Client: The target is a bacterial muconolactone isomerase domain-containing protein.

Target sequence: MNPFMVVCTFKPGTDMAQVGAVVADEQAKAKELQDAGRLTGIHLAIPRGTVFLQVAASDEAAAQATVMELPMSQFWDVDIFPLVLPAH

Starting minibinder sequence: SPRNEAIRWIRRLAEVDSELADDLYELVDQLEGAADNDSPATRAVFRRVGEGLERLAARHHSIGAAALYNFVKDYLNQ

Consultant: All structures and binding effects here are computed predictions that would take experiments to confirm.

Client: The first step is E54Y, in the binder's third helix, where the glutamate rests against target I46. What happens?

Consultant: Predicted affinity increases, and this becomes the working design. Y54 keeps I46 and also reaches target P47, probably because a broad ring covers these nonpolar residues better than a charged side chain does.

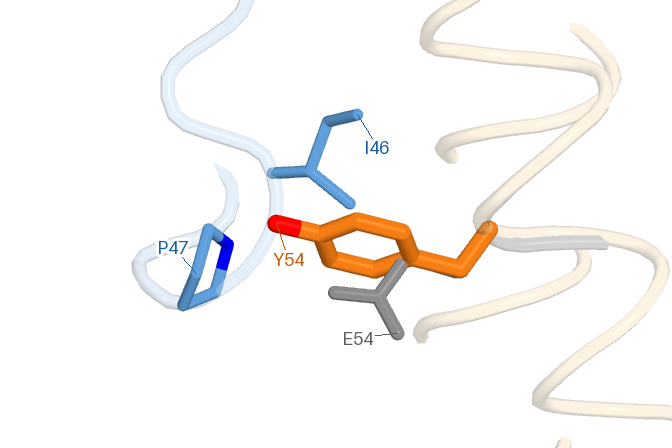
E54Y is shown with the old side chain in gray, the new one in orange, and target I46 and P47 in blue. These views use one predicted model apiece and draw its polar contacts as dashes; some don't hold up in repeat predictions, and the text doesn't count them.

Client: What about Y54G, replacing that ring on target I46 and P47?

Consultant: Predicted binding is greatly reduced, so Y54 stays. Glycine only grazes target L44 and I46, and binder I63 loses target M72. Removing the side chain likely uncovers the patch and may loosen the helix.

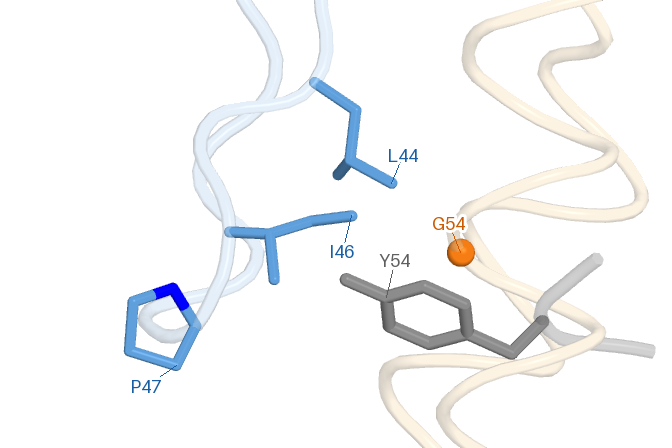
Y54G is shown beside target L44, I46 and P47.

Client: In the binder's first helix, L13 lies against target V23 and Q27. How does L13F fare?

Consultant: Predicted affinity increases sharply, and F13 is carried forward. It touches the same residues, while binder I63 gains a backbone hydrogen bond to target Q27. The larger ring may fill the space better and settle the neighboring interface.

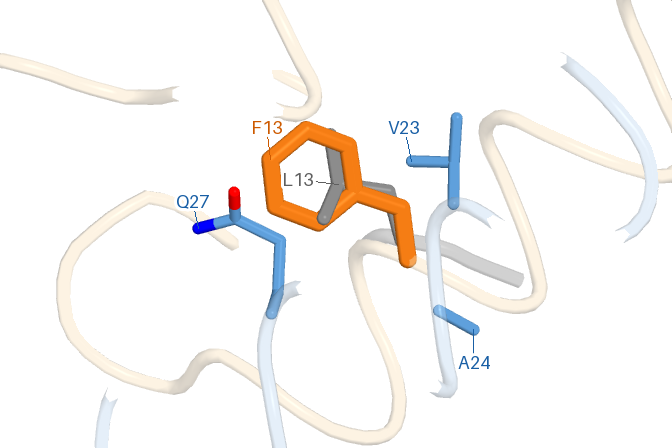
L13F is shown with target V23, A24 and Q27.

Client: Binder L20, in the second helix, has no steady contact with the target. What does L20M do?

Consultant: It reduces predicted binding, so L20 remains. Methionine brushes target Q27 and binder D17 now leans on that residue, but the backbone hydrogen bond from binder I63 disappears. The substitution may disturb the arrangement around Q27.

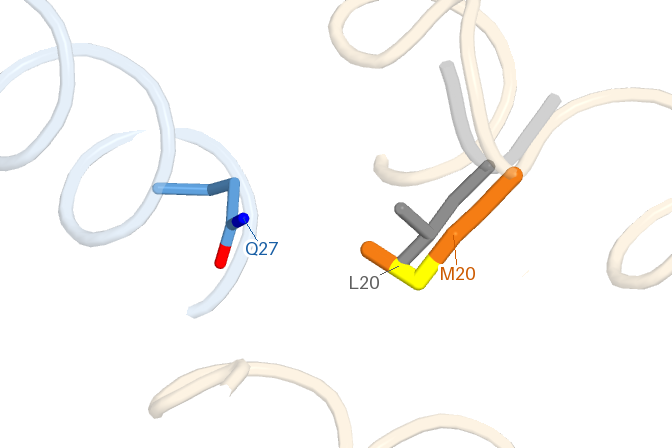
L20M is shown near target Q27.

Client: A66, in the binder's fourth helix, currently touches target I46. And with A66M?

Consultant: Predicted binding is improved, and M66 joins the working design. It spans target L44, I46 and G49. That wider nonpolar contact apparently outweighs losing a salt bridge between binder R12 and target D25, along with binder I63's contact with target M72.

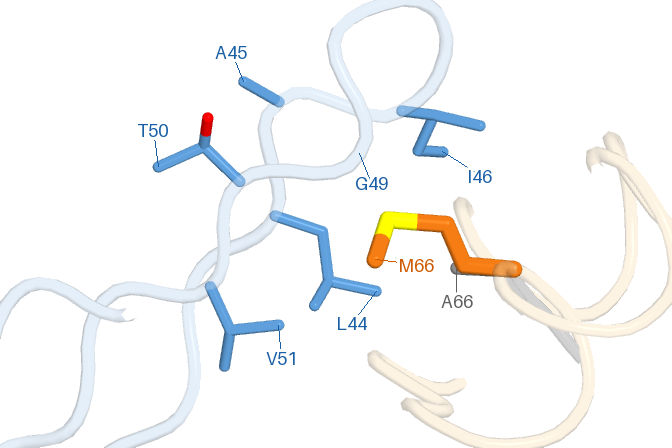
A66M is shown with target residues including L44, I46 and G49.

Client: Binder A57, in the third helix, also sits against target I46. What follows from A57V?

Consultant: A large decrease in predicted affinity, so alanine stays. The variant has no reliably modelled binding position, leaving no contacts to interpret. Valine may be too bulky here, and it favors helices less than alanine does.

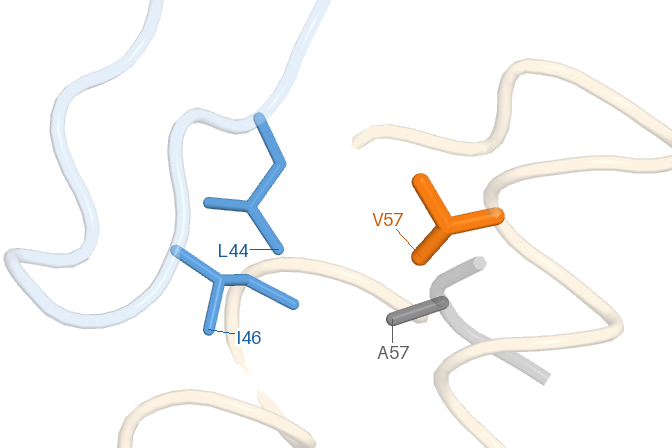
A57V is shown with target L44 and I46.

Client: And A57I, at that same contact with target I46?

Consultant: Predicted binding is again greatly reduced, with no dependable placement on the target, and A57 is kept. Isoleucine and valine both branch next to the backbone, so both results suggest a tight space suited to a small residue.

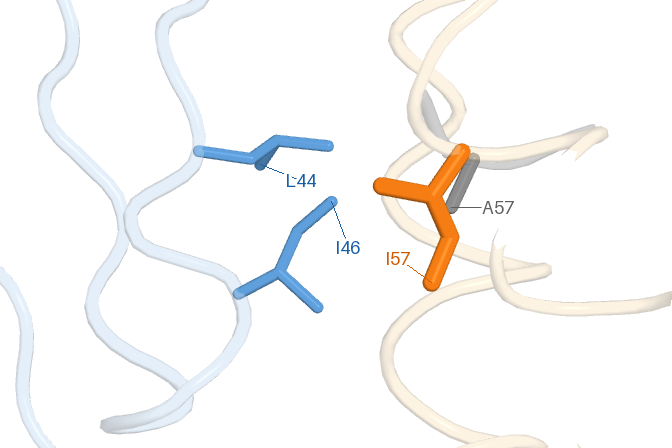
A57I is shown beside target L44 and I46.

Client: I63, in the binder's fourth helix, touches target E26, I42 and V51, and its backbone bonds to Q27. What does I63K give?

Consultant: Predicted affinity decreases steeply, and I63 stays. No trustworthy bound arrangement emerges. Despite the nearby acidic target E26, lysine would probably bury its charge among mostly nonpolar side chains.

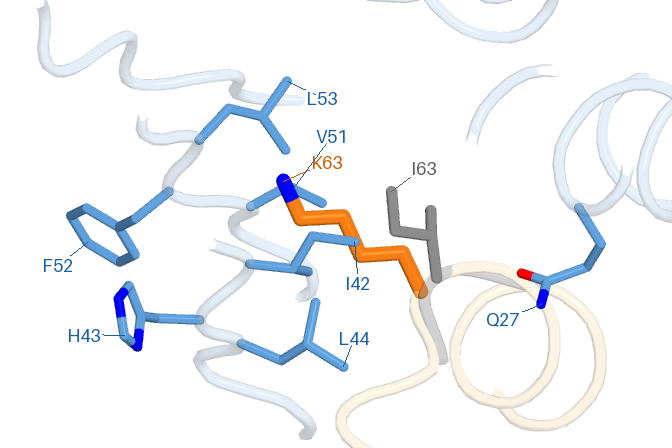
I63K is laid onto the working design's pose, with target residues including Q27, I42 and V51.

Client: Binder M66 lies across target L44, I46 and G49. How about M66D?

Consultant: Predicted binding is strongly reduced, so methionine remains. The complex cannot be modelled with confidence. Aspartate is short and charged, and would likely give up its surrounding water for little return on this hydrophobic patch.

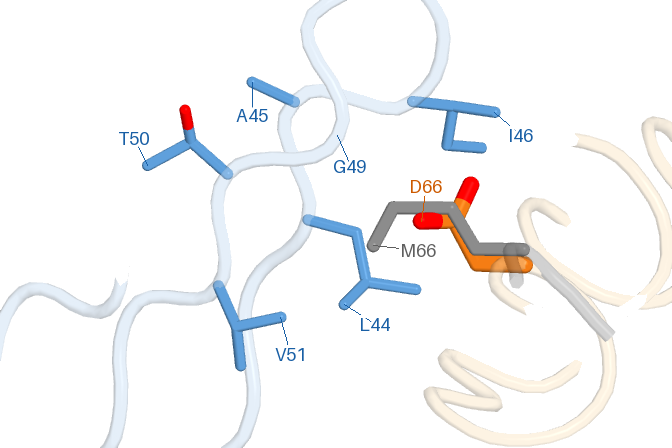
M66D is overlaid on the working design's pose, near target residues including L44, I46 and G49.

Client: This step pairs D17Y with I63L. Binder loop residue D17 hydrogen bonds to target Q27, as does the backbone of I63, which also meets target E26, I42 and V51. What is the result?

Consultant: Together they greatly decrease predicted affinity, and neither is kept. Y17 rests on Q27, L63 touches target E26, V51 and W76, and neither bonds to Q27. Binder H61 also loses target I42, and binder N70 loses its hydrogen bond to the target I46 backbone. The missing polar contacts may matter, but this step cannot separate the substitutions.

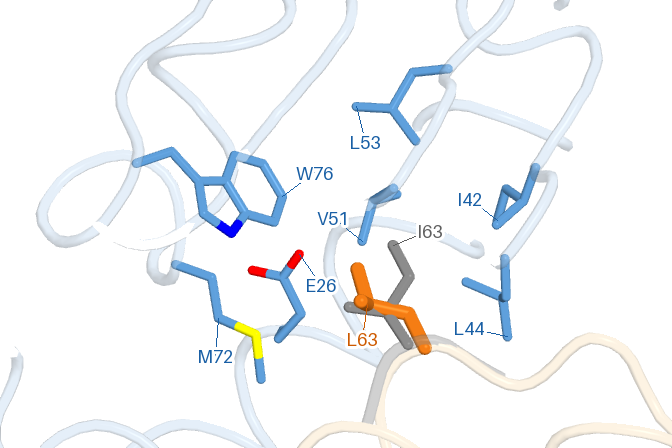
I63L is shown with target residues including E26, I42, V51 and W76.

Client: V16, in the binder's first helix, contacts target A24. What does V16Q change?

Consultant: Predicted binding is reduced, and V16 is retained. Glutamine still touches A24, and binder I63 gains target M72, so the contacts do not explain the decrease. A polar amide may simply suit alanine's methyl group less well.

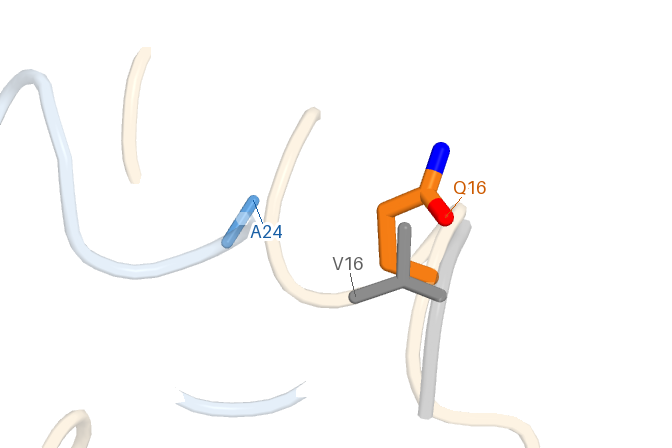
V16Q is shown next to target A24.

Client: In the binder's fourth helix, N70 and K73 hydrogen bond to the target backbone at I46 and P47, respectively. What about N70L with K73R?

Consultant: Predicted affinity increases, and both enter the working design. L70 trades its hydrogen bond for packing against target F10, M16 and G49, while R73 keeps the bond to P47. The added hydrophobic contact is a plausible reason, though neither substitution can be credited alone.

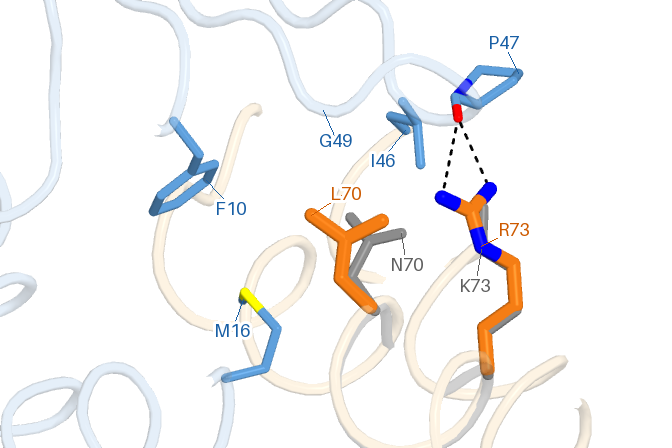
N70L and K73R are shown with target F10, M16, I46, P47 and G49.

Client: Binder F13 covers target V23 and Q27. How does F13N compare?

Consultant: It brings a large reduction in predicted binding, so F13 stays. Asparagine holds only V23, and binder I63 loses its backbone bond to Q27 while gaining target M72. A small polar side chain probably leaves the ring's space unfilled.

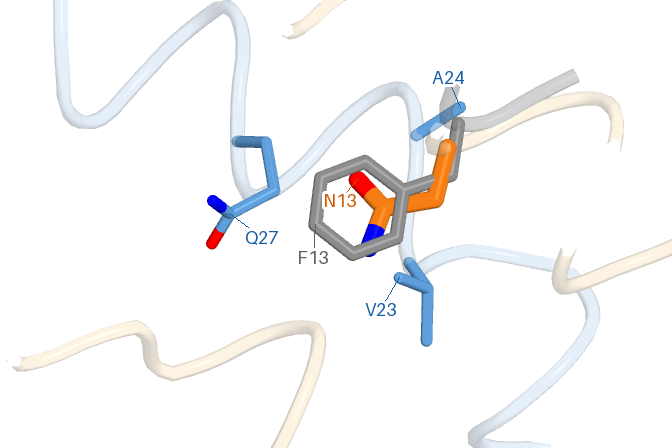
F13N is shown beside target V23, A24 and Q27.

Client: What does I63L do alone, given the isoleucine's contacts with target E26, I42 and V51 and its backbone bond to Q27?

Consultant: Predicted affinity decreases, and I63 remains. Leucine touches target E26, V51, M72 and W76 but gives up I42 and the Q27 bond. Binder H61, S62 and L70 also lose their respective links to target I42, Q27 and G49. Different branching seems to shift the surrounding fit. The larger decrease for the earlier pair suggests that D17Y has its own cost, although the working design has since changed.

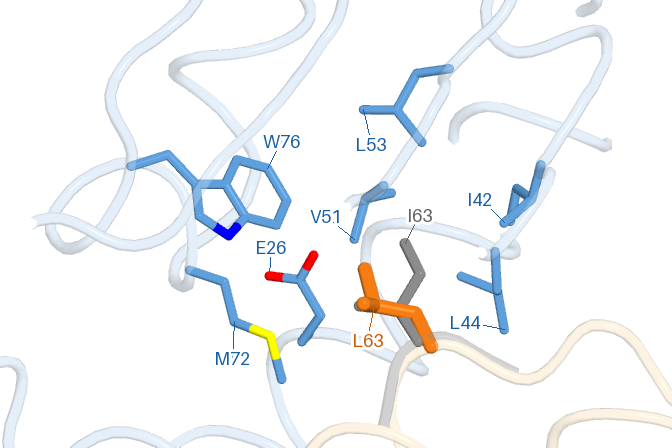
I63L is shown among target residues including E26, V51, M72 and W76.

Client: W9, in the binder's first helix, lies over target A17, G20 and A21. What happens with W9Y?

Consultant: Predicted binding is essentially unchanged, and the working design keeps W9. Tyrosine covers the same residues and adds a hydrogen bond to the A17 backbone, while binder I63 gains target M72. Either ring appears adequate for this stretch of small residues.

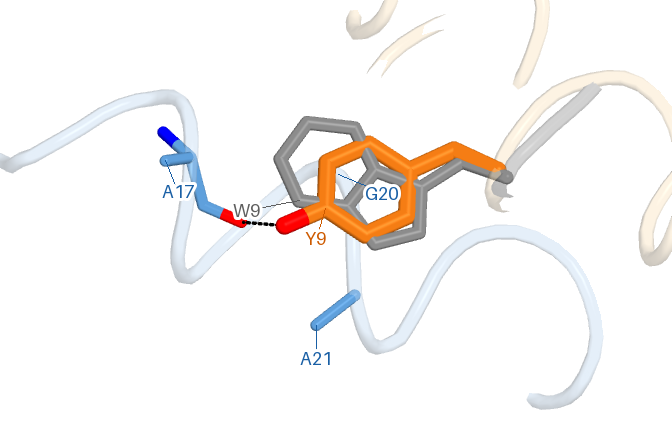
W9Y is shown with target A17, G20 and A21.

Client: And F13I, where the binder's ring meets target V23 and Q27?

Consultant: Predicted affinity decreases, so F13 is retained. Isoleucine touches both residues, but binder I63 loses its backbone bond to Q27 and binder A57 loses target I46. New packing of binder D17 on Q27 and I63 on target M72 apparently does not compensate. Taken with leucine and asparagine, this suggests that the ring's size and shape matter beyond hydrophobicity.

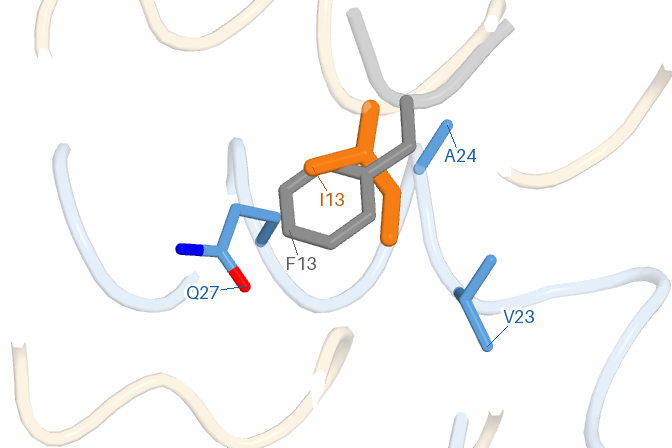
F13I is shown near target V23, A24 and Q27.

Client: Which design comes out best overall?

Consultant: The one carrying L13F, E54Y, A66M, N70L and K73R, whose predicted binding is greatly improved over the start.

Its sequence is: SPRNEAIRWIRRFAEVDSELADDLYELVDQLEGAADNDSPATRAVFRRVGEGLYRLAARHHSIGAMALYLFVRDYLNQ

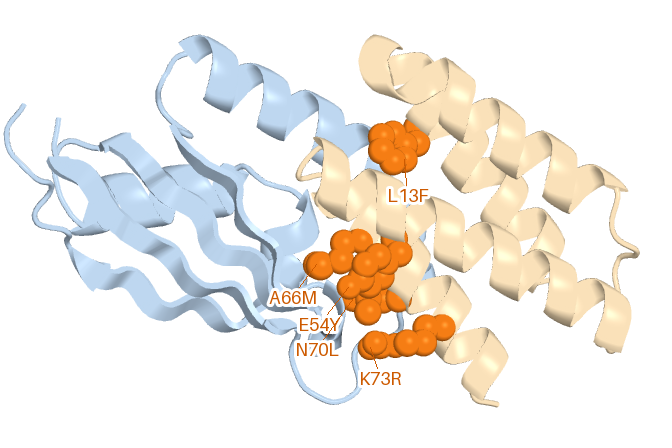
The whole final complex is shown with the target in pale blue, the binder in pale orange, and side chains that differ from the start as orange spheres.

Client: What does this target want from a binder?

Consultant: The predictions favor closely fitted nonpolar side chains, together with hydrogen bonds to target Q27. Along the target's helix, they favor tryptophan or tyrosine at binder position 9, phenylalanine at 13 and valine at 16. Binder D17, S62 and the backbones of I63 and G64 supply the bonds to Q27.

Around target L44, I46 and P47, they favor tyrosine at binder position 54, a small alanine at 57 and a long, nonpolar methionine at 66. Isoleucine is preferred at binder position 63, against target I42 and V51, and binder L70 and R73 are favored as a pair. Binder A67, L68, Y69 and F71 add modelled packing, though no step varies them.

For predicted affinity, the things to avoid in the binder are charge at 63 or 66, branched bulk at 57, loss of the rings at 13 or 54, and a polar replacement at 16. Even mild substitutions such as L20M and I63L are disfavored, possibly because they disturb the hydrogen bonds to target Q27.